# Substitutions in a minibinder against Tlp

The target is the small acid-soluble spore protein Tlp, from Bacillaceae.

Target sequence: MWTNEKEEMKWLNLMTVQITLKKLEKMKDNTLKNMEAAEETMNNLDLKESDKKAIEAKNARRQESLGNIYEEIADEERDAKRR

Starting binder: SRAELLKRIAEQTGDRAFALEGSKDPGVRKVRKQIEKLAEAVRNGDSLSLEEIKKALQDIIKDLEKLKGSIPINYAIDGSEALIELIDIQLANN

Folding the sequences together gives this model.
Amino acid sequence: MWTNEKEEMKWLNLMTVQITLKKLEKMKDNTLKNMEAAEETMNNLDLKESDKKAIEAKNARRQESLGNIYEEIADEERDAKRR
Amino acid sequence: SRAELLKRIAEQTGDRAFALEGSKDPGVRKVRKQIEKLAEAVRNGDSLSLEEIKKALQDIIKDLEKLKGSIPINYAIDGSEALIELIDIQLANN
């Protein structure tokens, strides 16, 4: 009767990857929703030019954040496969 | 509507607390608890006005800005700012 430390570590790693992917997926979905809401704000309100510029700058940062989130998802999926 | 906004606030704020879960950084842990308390208060229908929720989100952003940037920290700041934008629209339509 022997302990399978390698198998236990494999299961712990898989659970960690699943939790991390779930977090990243929620971040992605919510960031997309925030960008959509910002577009609605700019379309439905008579905003000052400075307010429009601020919202556009936030959406540009959200687009960059999405790229980082997608890359991290890919990294987590790649790491899970190597295990 | 106000009810749909409150539901979105509770849901998205809870998602931010989840994104920060598991951190060993004491500052991150403290802010995560602050975020979770807000999500719970809104979810339970506590007598919070939109102005009080906005203030709580602003305080959360201030505390998050003190922390080292990371994907979940930046996401939490962005999400809190987005909710404040929606609250401001709702208040302006009154």

All structures and changes in binding described here come from prediction, not measurement.

## The two ends of binder helix 4

Q: Binder Ile89, on helix 4, packs against target Thr41 and Leu45. How does I89T compare with the parent, the best design so far?

A: The variant ranks worse and is dropped. Thr89 makes no lasting contact, and binder Arg8 and Phe18 also lose interactions. The smaller, more polar side chain probably covers this patch poorly in this parent.

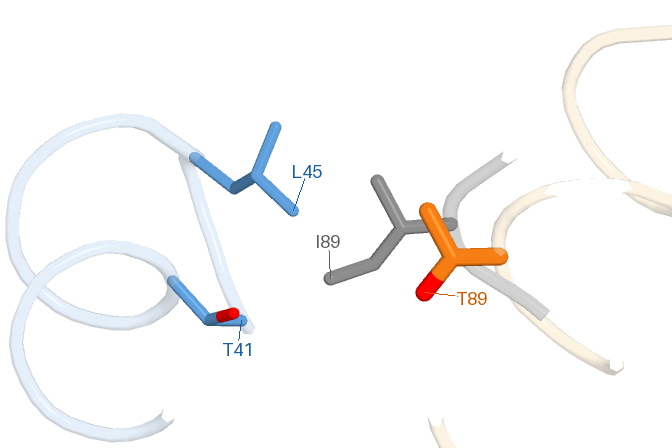
I89T near target Thr41 and Leu45, with the old side chain in gray, the new one in orange and target residues in blue. Only one of the repeated predictions is pictured each time, with dashes for its possible hydrogen bonds; the text goes by what most predictions agree on, which may be fewer bonds.

Q: What if the same isoleucine, against target Thr41 and Leu45, becomes aromatic through I89F?

A: The predicted effect is neutral, so Ile89 stays. Phe89 keeps both partners and reaches target Leu47 and Ile55, while binder Arg8 loses its hydrogen bond to the target Lys33 backbone. The ring seems to fit without bringing a net benefit.

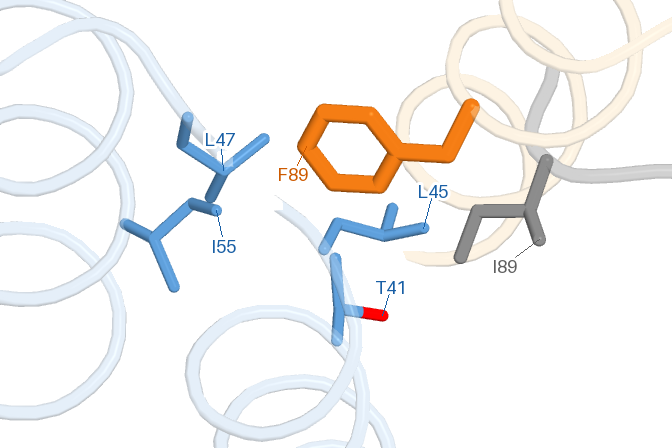
I89F with target Thr41, Leu45, Leu47 and Ile55.

Q: At the other end of helix 4, binder Pro72 only grazes target Met27. What does P72A do?

A: It ranks about level with the parent and is not kept. Alanine brushes Met27 just as lightly, suggesting that the proline ring contributes little.

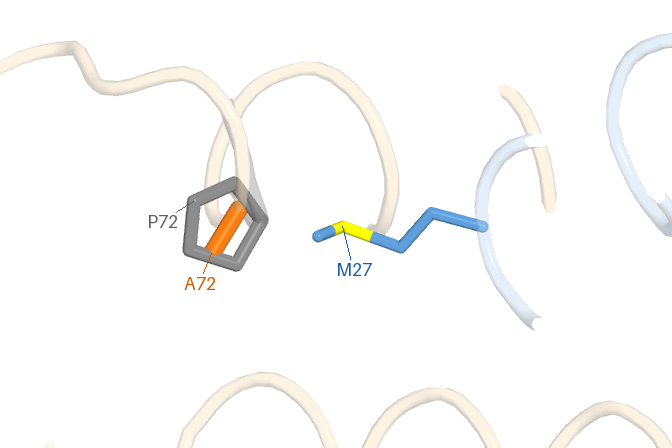
P72A beside target Met27.

## The end of binder helix 1 and its loop

Q: Binder Glu21, in a loop, hydrogen-bonds through its backbone to target Lys23. How does E21G fare?

A: The variant is less likely to bind, by the model, and is set aside. No reliable binding arrangement emerges. Glycine retains the backbone atoms, but its flexibility may loosen the loop that positions them.

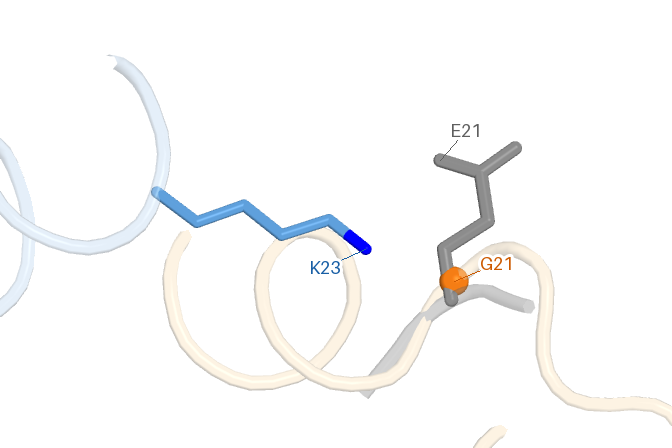
E21G beside target Lys23.

Q: Binder Ala19, on helix 1, rests against target Met27. What follows from A19K?

A: The predicted effect is negative, and the parent stands. The binder can no longer be placed with confidence. A long, positive side chain may be crowded here and repelled by nearby target Lys23 and Lys26.

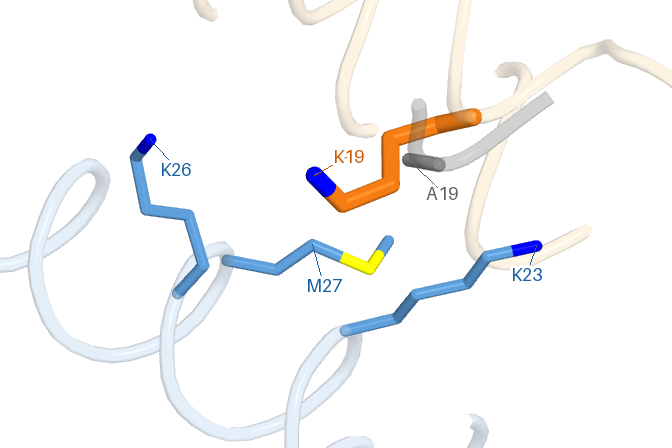
A19K with target Lys23, Lys26 and Met27.

Q: A19L gives the same alanine, against target Met27, a larger nonpolar side chain. What is the result?

A: It is predicted to destabilize the complex greatly, so Ala19 remains. Again the placement is uncertain. Since both charged and nonpolar replacements lose ground, lack of room is the likeliest shared cause.

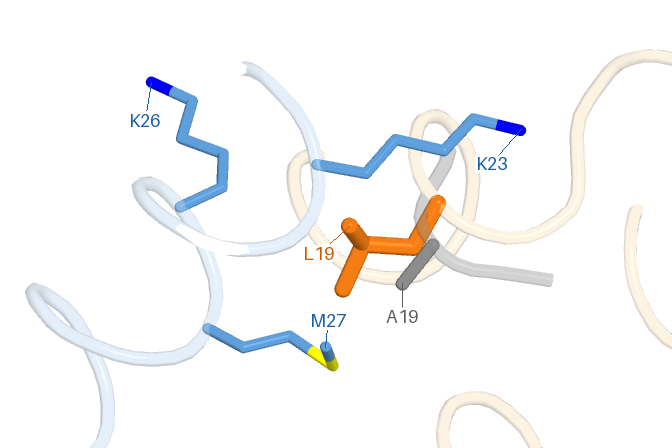
A19L with target Lys23, Lys26 and Met27.

## Along binder helix 4

Q: Binder Gly79, midway along helix 4, makes only glancing contact with target Asn34. How does G79T rank?

A: It ranks better and becomes the parent. Thr79 still hardly meets Asn34, and both the binder Arg8 bond to target Lys33 and the binder Asp78 salt bridge to target Arg62 disappear. The contacts do not explain the gain; replacing a flexible glycine may steady the helix.

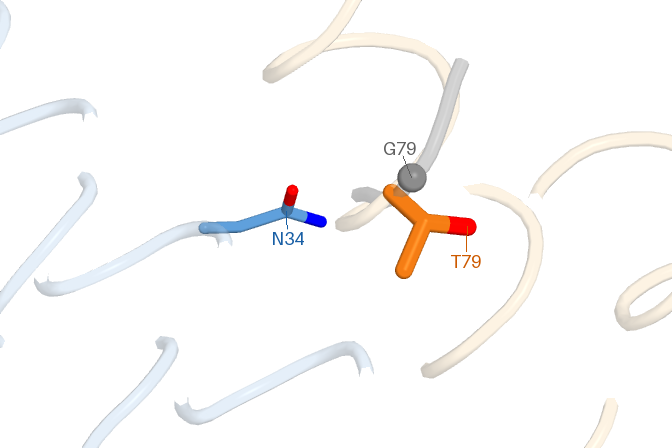
G79T beside target Asn34.

Q: In this parent, binder Asp78 lies in light contact with target Arg61, Arg62 and Ser65. What happens with D78P?

A: The modelled interaction gets much weaker, and the variant is discarded. It yields no dependable complex. Proline cannot donate a backbone hydrogen bond and probably distorts helix 4, which carries much of the interface.

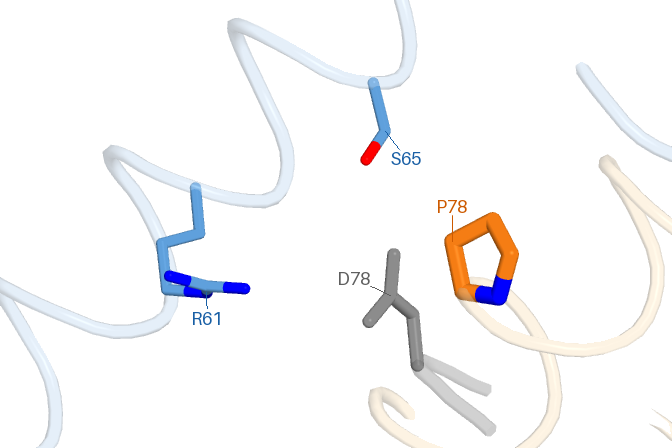
D78P with target Arg61 and Ser65.

Q: With Thr79 in the binder, its Ile89 packs against target Thr41 alone. What does I89T do in this setting?

A: Here the predicted effect is positive, and Thr89 is carried forward. It packs against target Leu45, while binder Glu85 loses its salt bridge to target Lys58. The same substitution ranked worse earlier, so its value depends on the parent, perhaps because Thr79 shifts how the helix lies.

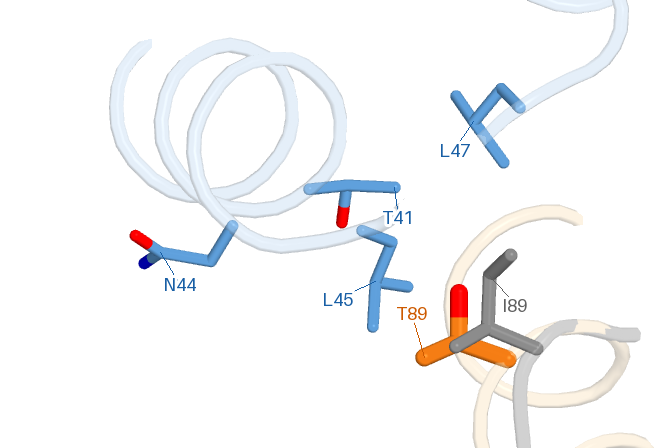
I89T with target Thr41, Asn44, Leu45 and Leu47.

## The margins of the interface

Q: Binder Asp63, on helix 3, has no regular partner on the target. Does D63N change the prediction?

A: The ranking is essentially unchanged, and the parent is retained. Asn63 also stays clear of the target, although binder Thr89 loses touch with target Leu45. Charge at this position appears to matter little.

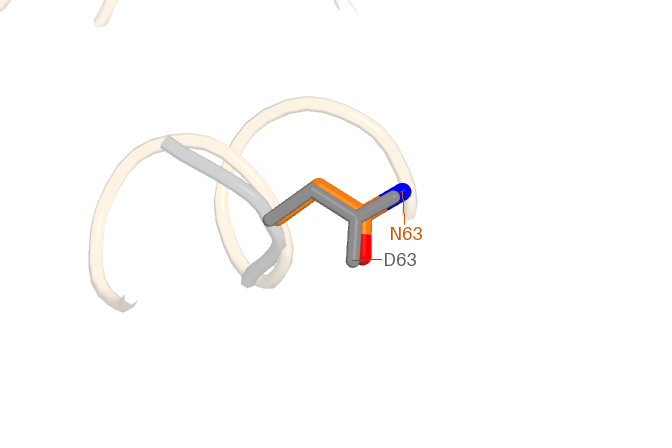
D63N, with no target residue close enough to be drawn.

Q: Binder Leu86, on helix 4, just brushes target Ala37. How does its isomer perform in L86I?

A: The modelled interaction gets weaker, so leucine stays. Ile86 actually packs against Ala37, and that added contact does not account for the loss. Branching close to the backbone may suit the helix or the binder's own packing less well.

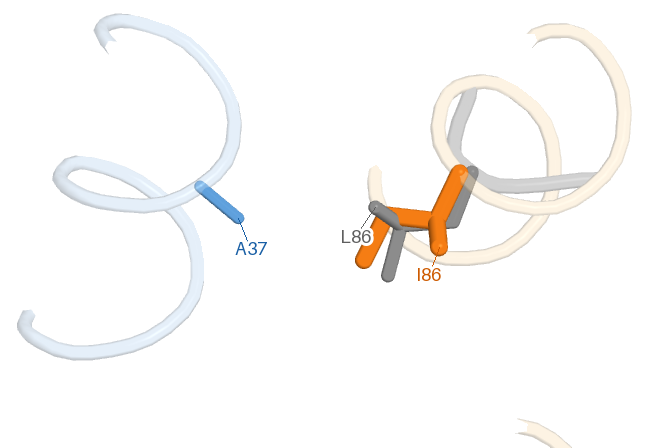
L86I beside target Ala37.

Q: Binder Arg16, on helix 1, makes no persistent contact with the target. What is the effect of R16Q?

A: The variant is far more likely to bind, by the model, and takes over as parent. Gln16 makes no lasting contact either, but binder Ile71 now packs against target Met27. The cause is uncertain, though removing a positive charge may ease the approach to a lysine-rich target helix.

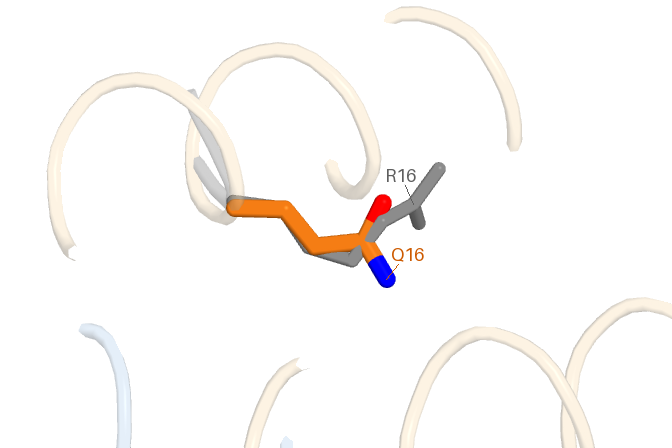
R16Q, with no target residue near enough to show.

## Around target Asn34 and Arg61

Q: Binder Glu81, on helix 4, packs against target Lys58 and forms a salt bridge with target Arg61. How does E81L compare?

A: It ranks worse and is not adopted. Leu81 holds neither partner. Binder Asp78 and Glu85 gain salt bridges to target Arg62 and Lys58, respectively, but give up other contacts. This basic patch probably suits a carboxylate better than a hydrocarbon.

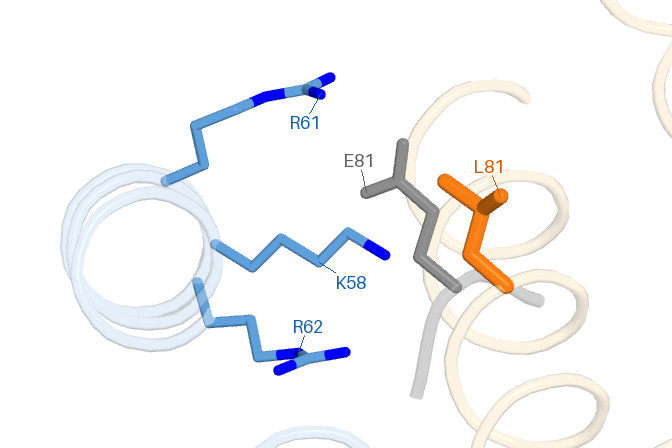
E81L with target Lys58, Arg61 and Arg62.

Q: Binder Gln12, on helix 1, lies against target Asn30 and hydrogen-bonds to target Asn34. What comes of Q12D?

A: The predicted effect is strongly negative, so Gln12 is kept. Asp12 forms a salt bridge with target Lys33 but leaves both asparagines, and contacts along binder helix 4 rearrange. Glutamine's longer reach and its amide, which can both donate and accept hydrogen bonds, appear to be worth more than the new charge pair.

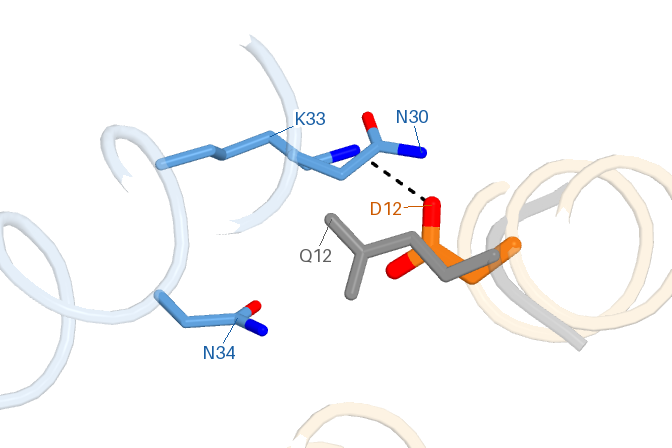
Q12D with target Asn30, Lys33 and Asn34.

Q: Binder Ala82, on helix 4, packs against target Asn34. Where does A82Q stand relative to the parent?

A: It is predicted to destabilize the complex and is rejected. Gln82 keeps Asn34, reaches target Ala37 and hydrogen-bonds to target Arg62. Around it, binder Asp78 and Thr79 gain bonds to Asn34, while binder Arg8 loses its own and Asp78 lets go of target Ser65. The extra bulk may disturb a polar network that alanine leaves room for.

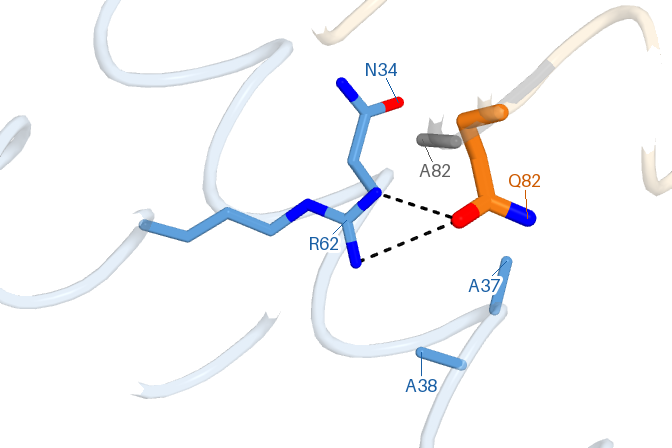
A82Q with target Asn34, Ala37, Ala38 and Arg62.

## Binder helix 4 at target Met27 and Asn30

Q: Binder Tyr75 packs against target Met27 and Asn30 and also hydrogen-bonds to Asn30. What does removing its hydroxyl with Y75F do?

A: The model finds the variant about as likely to bind, and tyrosine stays. Phe75 keeps both packing contacts without the hydrogen bond. Among other shifts, binder Gln12 gains a bond to Asn30, which may help make the hydroxyl dispensable.

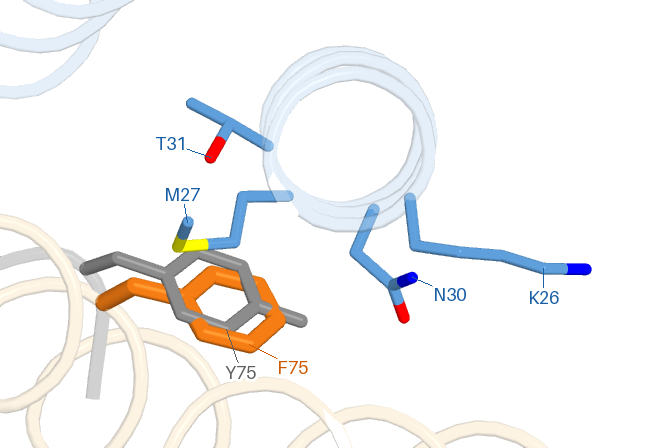
Y75F with target Lys26, Met27, Asn30 and Thr31.

Q: Y75M replaces the same tyrosine, against target Met27 and Asn30, with a flexible chain. How does it fare?

A: The modelled interaction weakens, leaving the parent in place. Met75 still touches Met27 but trades Asn30 for target Ser65 and Ile69. Since phenylalanine held level, the flat ring spanning Met27 and Asn30 is probably what matters.

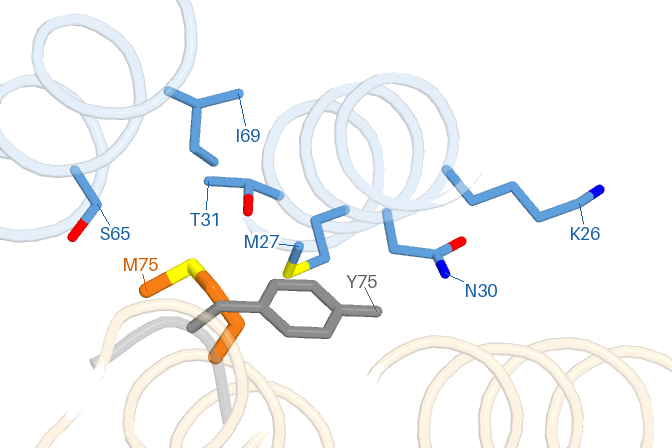
Y75M with target Lys26, Met27, Asn30, Thr31, Ser65 and Ile69.

## The resulting complex

The best design carries G79T, I89T and R16Q. It ranks far better than the start, and its interface is predicted with confidence.

Final binder: SRAELLKRIAEQTGDQAFALEGSKDPGVRKVRKQIEKLAEAVRNGDSLSLEEIKKALQDIIKDLEKLKGSIPINYAIDTSEALIELIDTQLANN

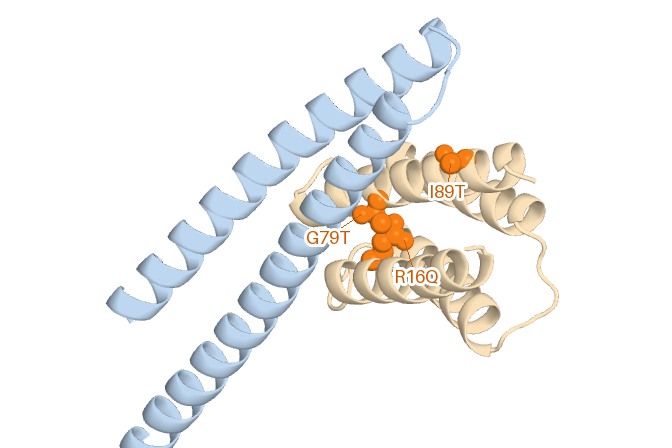
The whole final complex, with the target in pale blue, the binder in pale orange and the side chains that differ from the start as orange spheres.

## What Tlp wants from a binder

The predictions favor close packing around target Met27, with a small side chain at binder position 19, an aromatic ring at 75 and Ile71 alongside. Binder Phe18 and Asp15, never varied, meet the neighboring target lysines, and the Glu21 backbone reaches target Lys23.

At target Asn30 and Asn34, they favor a long, neutral amide at binder position 12 and a compact alanine at 82. The basic patch of target Lys58, Arg61 and Arg62 is met by acidic binder residues at 78, 81 and 85, with the clearest support for charge at 81. At the margins, glutamine is preferred to arginine at binder position 16, threonine to glycine at 79, and leucine to isoleucine at 86. Threonine at 89 is favored only in the parent that already has Thr79.

The predictions argue against bulk at binder positions 19 and 82, aspartate at 12, glycine at 21, methionine at 75, proline at 78 and leucine at 81. Extra contacts alone are a poor guide, since the largest predicted gain comes from a position with no lasting contact with the target.